# Nanobody variants against the nickel metallochaperone HypA

Target, hydrogenase maturation protein HypA from Gemmatimonadota: MHEMSLALEVCRIAKRHVSREQLEQIVEVGIEVGDQSGVEPDSLEFWLESMLTTPPFKQGRPVITRVRGDVLRVSYLEVDDGRPDD

Starting nanobody: QVQLVESGGGVVQPGRSLRLSCAASGFTSSFDPMGWYRQAPGKQRELVALIPSNTGDTYYADSVKGRFTISRDNSKNTMYLQMNSLKPEDTAVYYCAKHFLGKDLTITAVWGQGTQVTVSS

Folding the sequences together gives this model.
Amino acid sequence: MHEMSLALEVCRIAKRHVSREQLEQIVEVGIEVGDQSGVEPDSLEFWLESMLTTPPFKQGRPVITRVRGDVLRVSYLEVDDGRPDD
Amino acid sequence: QVQLVESGGGVVQPGRSLRLSCAASGFTSSFDPMGWYRQAPGKQRELVALIPSNTGDTYYADSVKGRFTISRDNSKNTMYLQMNSLKPEDTAVYYCAKHFLGKDLTITAVWGQGTQVTVSS
């Protein structure tokens, strides 16, 4: 399963960039998917929705942006750590 | 230990409908998505549809969107694939699968034995 393996890689990237406690605070993961990447965005989205709501994650949601070219990248992680936005 | 048994396959004319069933027995988890896959002779097994175990969007391959509907009945531990407007290209052995998403990002699957769908005039 190509998209399932890619979703795992996205989740591993997230685990390397935040603490374990912050994994439950991830609310959004941005991913760019190119039209020449060979990746089916809806399948990738399905797996990310499943994984980002399964422990050690809790409430994450994928946001897929379709772009041109052979692109597959994580563009951002959004964390809700309870700090107010001032 | 989970066991999956597919049923509902058969031989039908193009344009007709079939409903596949996948009965699950054994322990199940709320984090375990399920799906339908198919394999035509001499071809690789391909994903047809996925359904999450909780609330969430289903997935369909482009070749079946608008014609096939995946669903489940949790009271019967059964997943379904409603296949409408069948085409000869849909001829394959259809497998159901239950995927297990582990807490440490491990993935395994249990497969059914398959049910044959043949669409021919």
């Amino acid at each position: 399963m190509h998209e399932m393996s890619l979703a795992l890689e996205v989740c591993r990237i997230a685990k390397r960039h935040v603490s374990r406690e912050q994994l439950e605070q991830i609310v959004e993961v941005g991913i760019e998917v190119g039209d020449q990447s060979g990746v089916e965005p809806d399948s990738l989205e399905f797996w990310l929705e499943s994984m980002l709501t399964t422990p050690p994650f809790k409430q994450g949601r994928p946001v897929i942006t379709r772009v041109r070219g052979d692109v597959l990248r994580v563009s951002y992680l959004e964390v809700d750590d309870g700090r107010p936005d001032d | 230990q989970v066991q999956l048994v597919e049923s509902g396959g058969g031989v039908v004319q193009p344009g007709r409908s079939l409903r596949l069933s996948c009965a699950a027995s054994g322990f199940t988890s709320s984090f375990d998505p399920m799906g339908w896959y198919r394999q035509a002779p001499g071809k690789q097994r391909e994903l047809v549809a996925l359904i999450p175990s909780n609330t969430g969007d289903t997935y369909y391959a482009d070749s079946v969107k608008g014609r096939f509907t995946i669903s489940r009945d949790n009271s019967k531990n059964t997943m379904y694939l409603q296949m409408n407007s069948l085409k000869p290209e849909d001829t394959a052995v259809y497998y159901c699968a239950k995927h297990f998403l582990g807490k440490d990002l491990t993935i395994t699957a249990v497969w059914g034995q398959g049910t044959q769908v043949t669409v021919s005039s």

The site on HypA includes helical residues from M4 to K15 and from D42 to T53, along with loop residues M1, E40 and T54 to F57. All structures and binding outcomes here are computed, not measured. Numbering runs sequentially along each chain, and mutations are always in the binder.

## D57S/Y59V

Both mutations fall in CDR2, whose contacts are unknown because the starting design cannot be placed reliably on HypA. Computed binding holds steady, and the start remains the current lead. The variant's placement is also uncertain, so contacts offer no explanation.

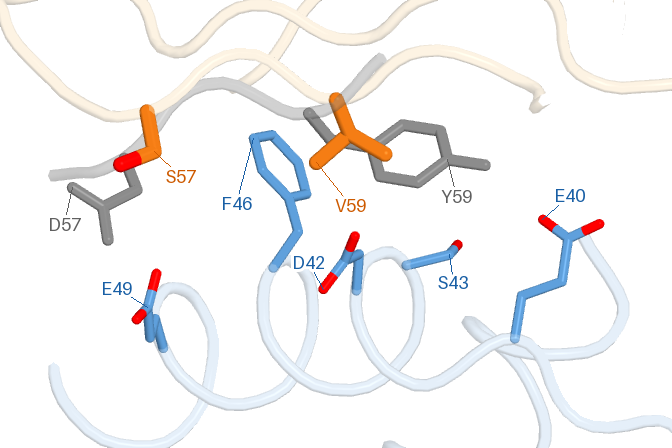
D57S/Y59V near target E40, D42, S43, F46 and E49, with old side chains gray, new ones orange and target residues blue. Only one of the repeated predictions is pictured each time, with dashes for its possible hydrogen bonds; some don't hold up in repeat predictions, and the text doesn't count them.

## F31M/I107M

Methionine replaces F31 in CDR1 and I107 in CDR3, neither with known contacts. The pair is expected to hurt. No dependable pose emerges to show why.

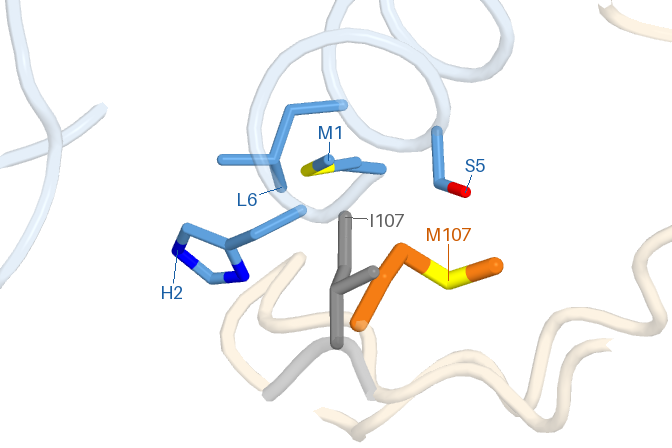
I107M near target M1, H2, S5 and L6, with the old binder overlaid on the new pose.

## D57N/L105N

Asparagine replaces acidic D57 and the hydrophobic CDR3 residue L105, both without defined partners. Computed binding goes up, making this the current lead. A credible pose appears: N105 hydrogen-bonds to target K15, and N57 grazes target F46 and E49. Removing a negative charge near that glutamate may contribute, though it was not enough in D57S/Y59V.

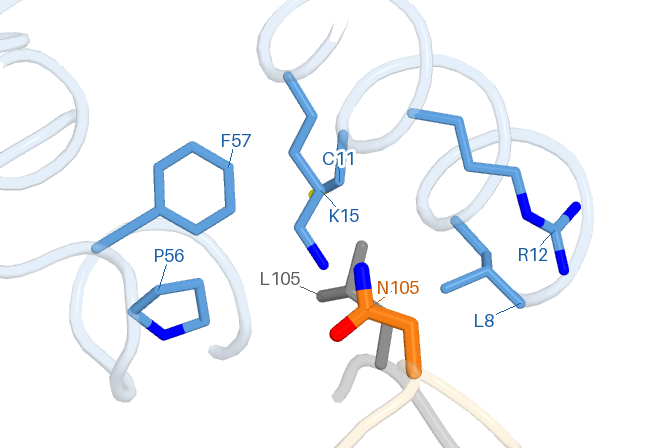
L105N near target L8, C11, R12 and K15.

## L50S/N105L

In CDR2, L50 rests against target F46 and W47. It becomes serine, while N105, bonded to target K15, reverts to leucine. Computed binding goes down sharply, and the pose becomes unreliable. Lost hydrophobic packing may matter in this particular lead.

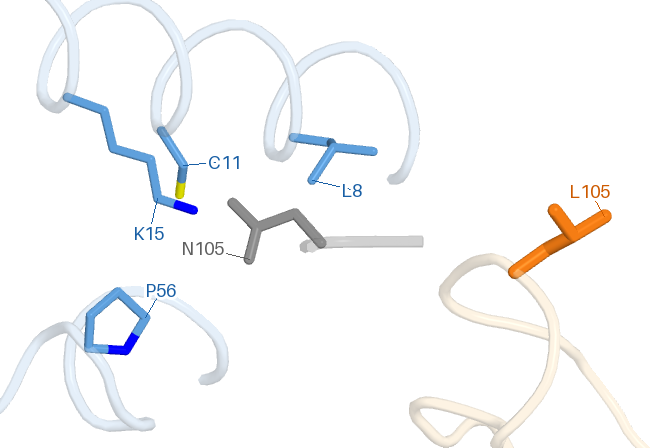
N105L near target L8, C11, K15 and P56, overlaid on the earlier pose.

## L50S/N105G

Serine again replaces the leucine against target F46 and W47, while glycine removes the side chain at 105, beside target K15. This is expected to hurt badly. Placement is again uncertain. Both L50S variants also give up N105, so either loss could be responsible.

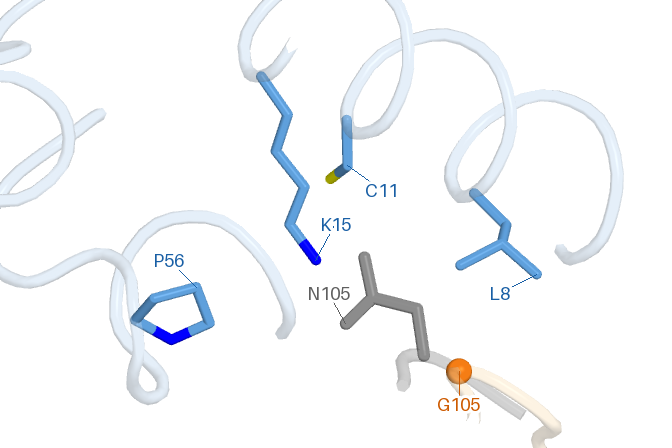
N105G near target L8, C11, K15 and P56, overlaid on the earlier pose.

## I51W/Y59F

In CDR2, I51 only brushes target F46, whereas Y59 lies across target D42, S43 and F46. With both mutated, computed binding goes down steeply. No trustworthy pose remains. Tryptophan's bulk may distort the loop, or the tyrosine hydroxyl may matter.

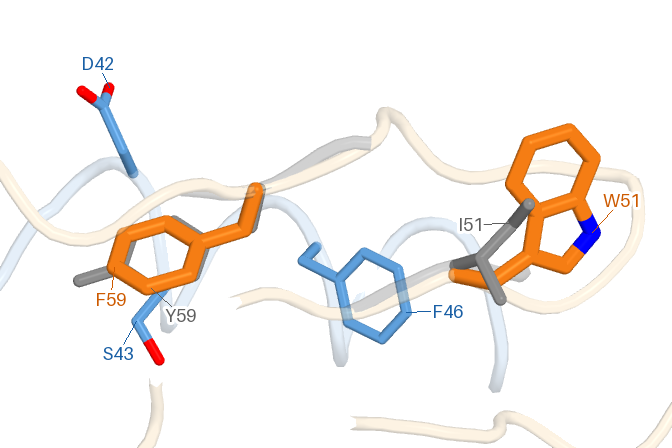
I51W/Y59F near target D42, S43 and F46, overlaid on the earlier pose.

## P52N/N105L

P52 in CDR2 sits against target F46, and N105 hydrogen-bonds to target K15. Replacing them is expected to help, and this variant becomes the current lead.

N52 keeps the contact with target F46 and adds a hydrogen bond to target S50. L105 settles against target C11 and R12, with a backbone hydrogen bond to the latter. Elsewhere, N57 bonds to target E49 and L101 meets target T54. Both loops seem better seated, though neither mutation is tested alone.

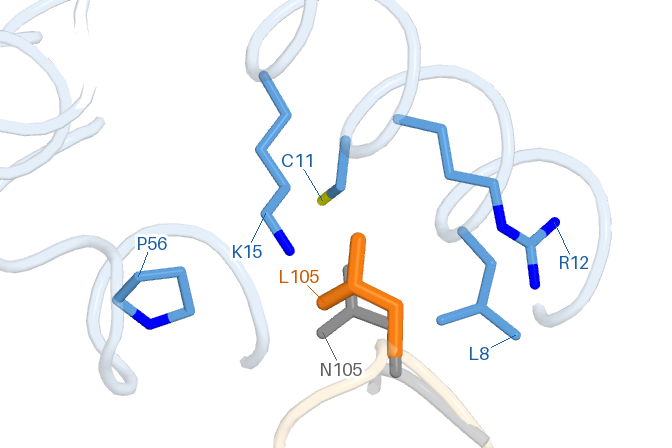
N105L near target L8, C11, R12 and K15.

## N57S/K103E

N57 hydrogen-bonds to target E49, while K103 in CDR3 just reaches target K15. Computed binding goes up, and both mutations carry forward into the current lead.

S57 preserves the bond and also packs against target F46. E103 makes a backbone hydrogen bond to target K15 and leans on target P55. The shorter serine may fit more snugly, and removing a positive charge near a target lysine may ease repulsion.

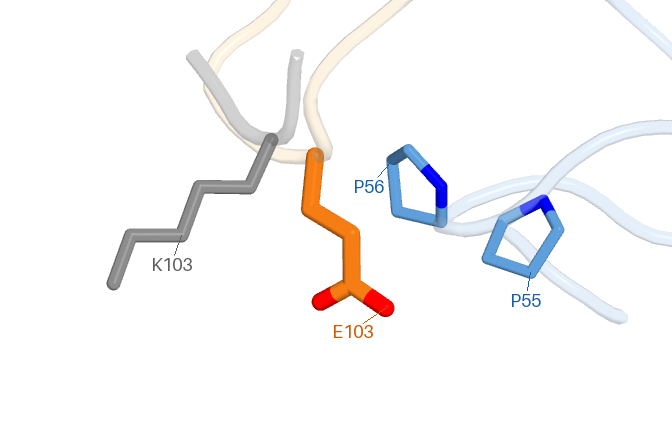
K103E near target P55 and P56.

## N52Y/Y59N

N52 contacts target F46 and bonds to target S50, while Y59 covers target D42, S43 and F46. Exchanging the two is expected to hurt severely. The binder loses its defined placement, perhaps because tyrosine crowds position 52 while asparagine covers less of the helix.

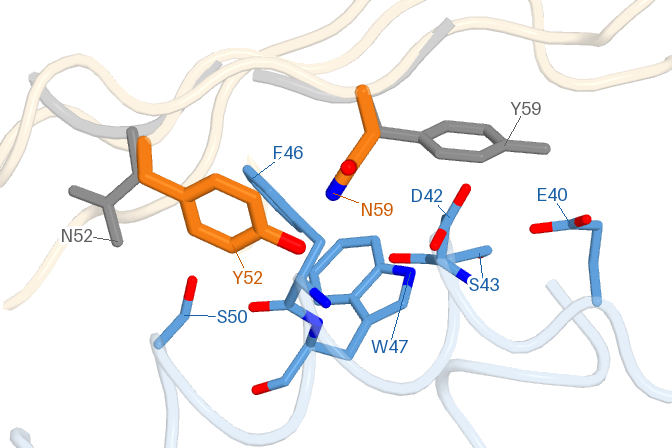
N52Y/Y59N near target D42, S43, F46 and S50, overlaid on the earlier pose.

## L50W/I51Y

Large aromatics replace L50, against target F46 and W47, and I51, at the edge of target F46. Computed binding goes far down. Both positions keep their partners, and H99 gains target M4, so the contacts do not explain the loss. Strain from the added bulk is possible.

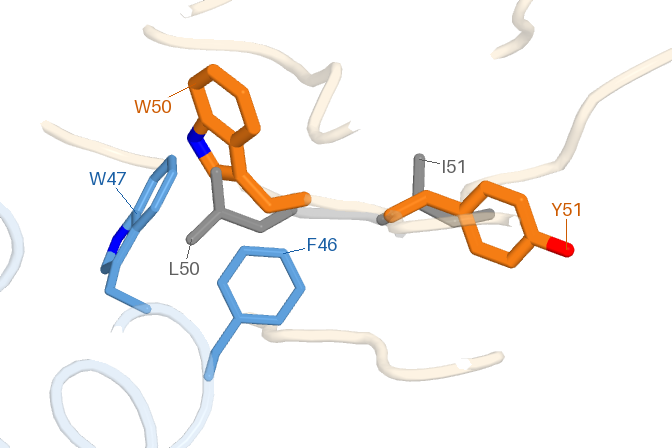
L50W/I51Y near target F46 and W47.

## F31Q/N52S

F31 nestles among target W47, S50, M51 and T54, and N52 bonds to target S50. The variant is expected to hurt. Q31 only skims target T53 and P55, while S52 keeps target F46 but lacks the hydrogen bond. E103 also loses its bond to target K15. New contacts, including a bond from N54 to target T53, apparently cannot compensate.

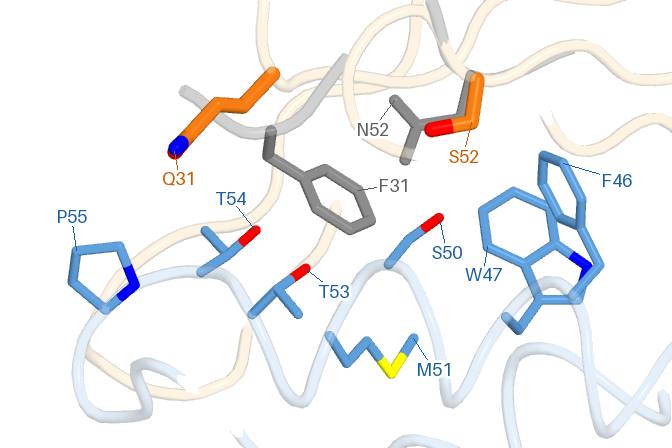
F31Q/N52S near target F46, W47, S50, M51 and T54.

## L50V/Y59K

L50 lies against target F46 and W47, and Y59 against target D42, S43 and F46. Computed binding goes down when they are replaced. These partners remain, and K59 adds a salt bridge to target E40. Valine and lysine probably cover the surface less well, outweighing the new charge pair.

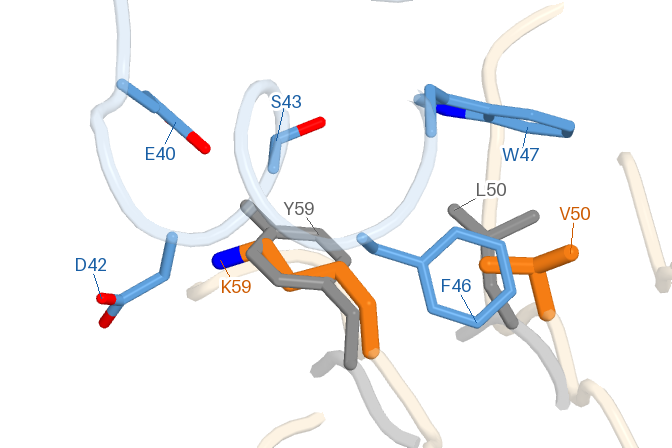
L50V/Y59K near target E40, D42, S43, F46 and W47.

## S57N/H99K

S57 touches target F46 and bonds to target E49, while H99 in CDR3 rests on target W47. These mutations are expected to hurt greatly. N57 retains both interactions and K99 reaches target M4 as well as W47, but T55 leaves target E49. Placing a charge among hydrophobic residues may be costly, and S57N also undoes part of an earlier favorable pair.

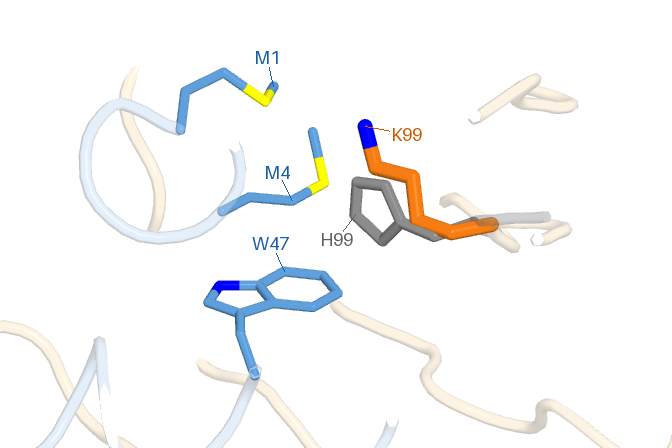
H99K near target M1, M4 and W47.

## F31K/L105E

Charges replace F31, on the patch around target W47 and M51, and L105, along target C11, R12 and K15. Computed binding goes down. K31 finds no stable partner, and packing by P33 and T55 is reduced. E105 stays against target R12 and forms a salt bridge with target K15, which seemingly cannot offset the lost hydrophobic contact.

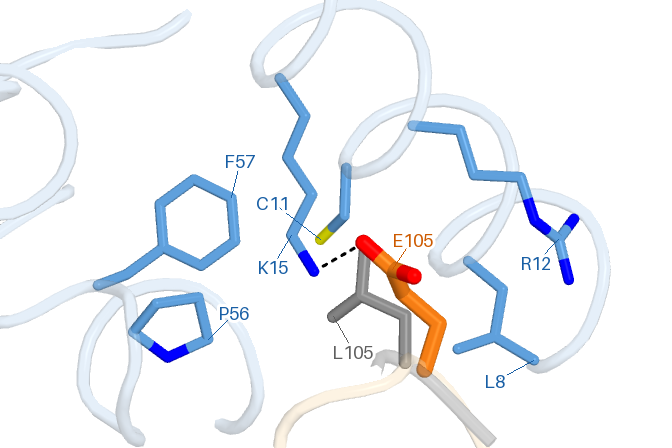
L105E near target C11, R12 and K15.

## L50S/E103T

L50 contacts target F46 and W47, and E103 engages target K15 and P55. Computed binding is essentially unchanged, so the current lead stays. S50 keeps only target F46, and T103 hardly reaches target K15. Binder L47 now meets target W47 and H99 meets target M4, which may explain why this background tolerates L50S.

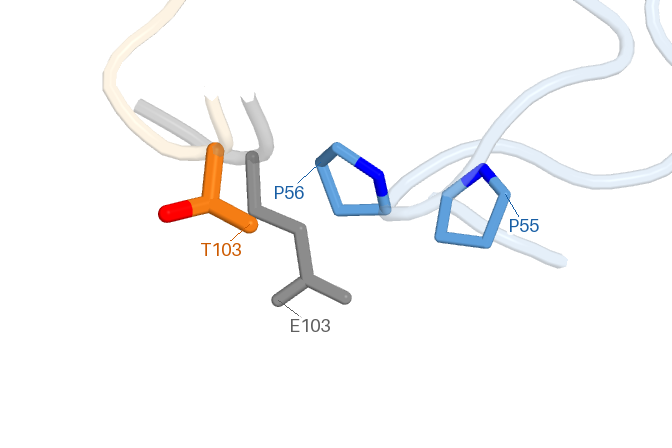
E103T near target P55 and P56.

## T55N/H99I

T55 in CDR2 leans on target E49, and H99 on target W47. The change is expected to hurt. N55 makes only glancing contact, although I99 keeps target W47 and adds target M4, and W111 reaches target M1. Looser CDR2 packing or loss of histidine's flat ring could account for the result.

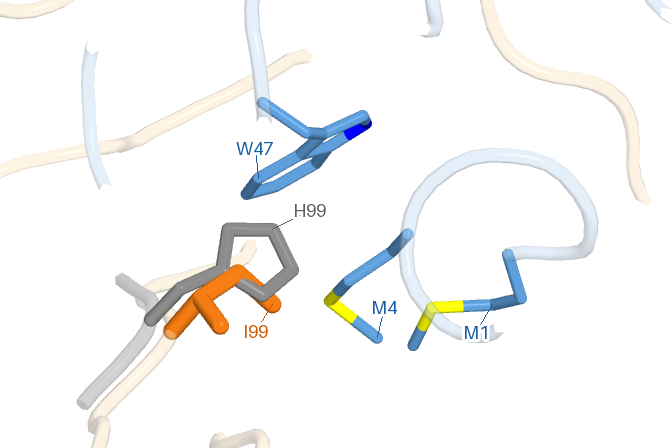
H99I near target M1, M4 and W47.

## F31N/Y59Q

Amides replace two aromatics: F31, on target W47, S50, M51 and T54, and Y59, on target D42, S43 and F46. Computed binding goes down by a wide margin. Q59 keeps its neighbors, but N31 merely brushes the surface, and E103 loses its bond to target K15. Reduced aromatic packing is a likely cause.

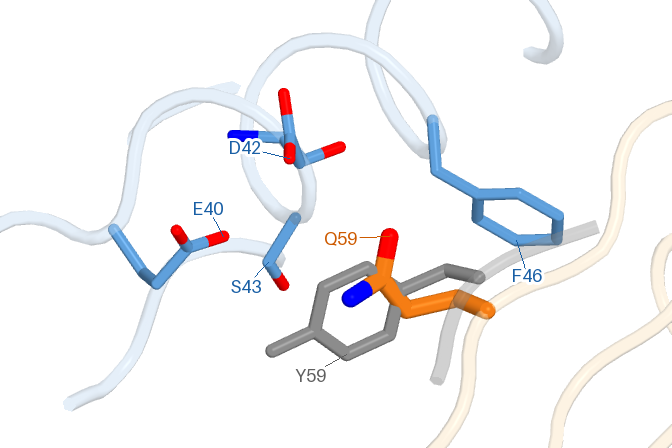
Y59Q near target E40, D42, S43 and F46.

## D104S/L105T

In CDR3, D104 lightly touches target K15, while L105 spans target C11, R12 and K15. Computed binding stays level, and neither mutation is kept. S104 has no lasting contact, and T105 only grazes target R12. This packing may be dispensable, or its loss may be offset as framework D62 separates from like-charged target E40.

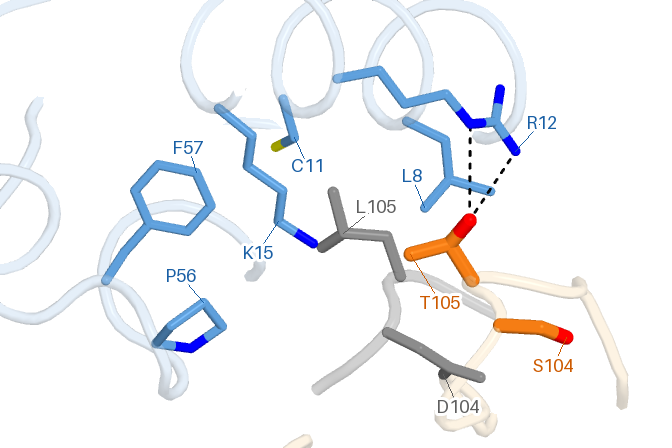
D104S/L105T near target C11, R12 and K15.

## The resulting design and what HypA favors

The best design overall carries P52N/D57S/K103E relative to the start: QVQLVESGGGVVQPGRSLRLSCAASGFTSSFDPMGWYRQAPGKQRELVALINSNTGSTYYADSVKGRFTISRDNSKNTMYLQMNSLKPEDTAVYYCAKHFLGEDLTITAVWGQGTQVTVSS

Its predicted binding is far better than the start's, and its modelled interface is moderately confident.

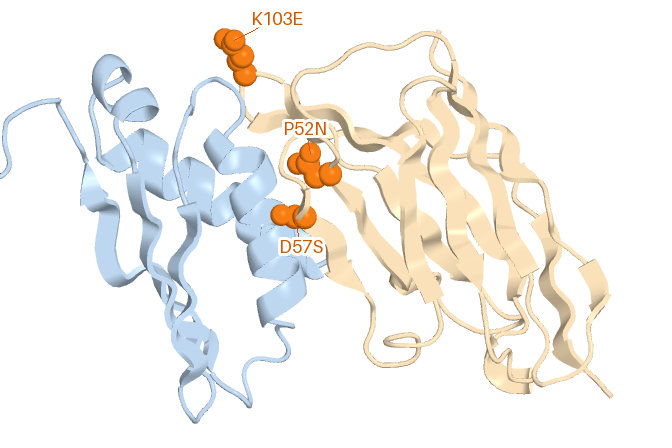
The whole complex, with HypA pale blue, the binder pale orange and the P52N/D57S/K103E side chains as orange spheres.

The predictions favor a binder that covers target F46, W47 and M51 with rings and hydrophobic side chains. Binder F31, Y59 and H99 appear central, supported by P33, L50 and L101. Every variant replacing F31 or H99 lowers computed binding, although paired mutations leave individual contributions uncertain.

Around this core, the models favor compact hydrogen-bonding residues in CDR2: asparagine at 52 for target S50, and serine at 57 for target E49. In CDR3, E103, L105 and I107 line the target helix from M4 to K15, though variants with threonine at 103 or 105 hold level.

The predictions argue against bulky aromatics at binder positions 50 to 52, polar or charged residues at 31, and lysine at 99. They also disfavor giving up hydrophobic packing in exchange for a salt bridge.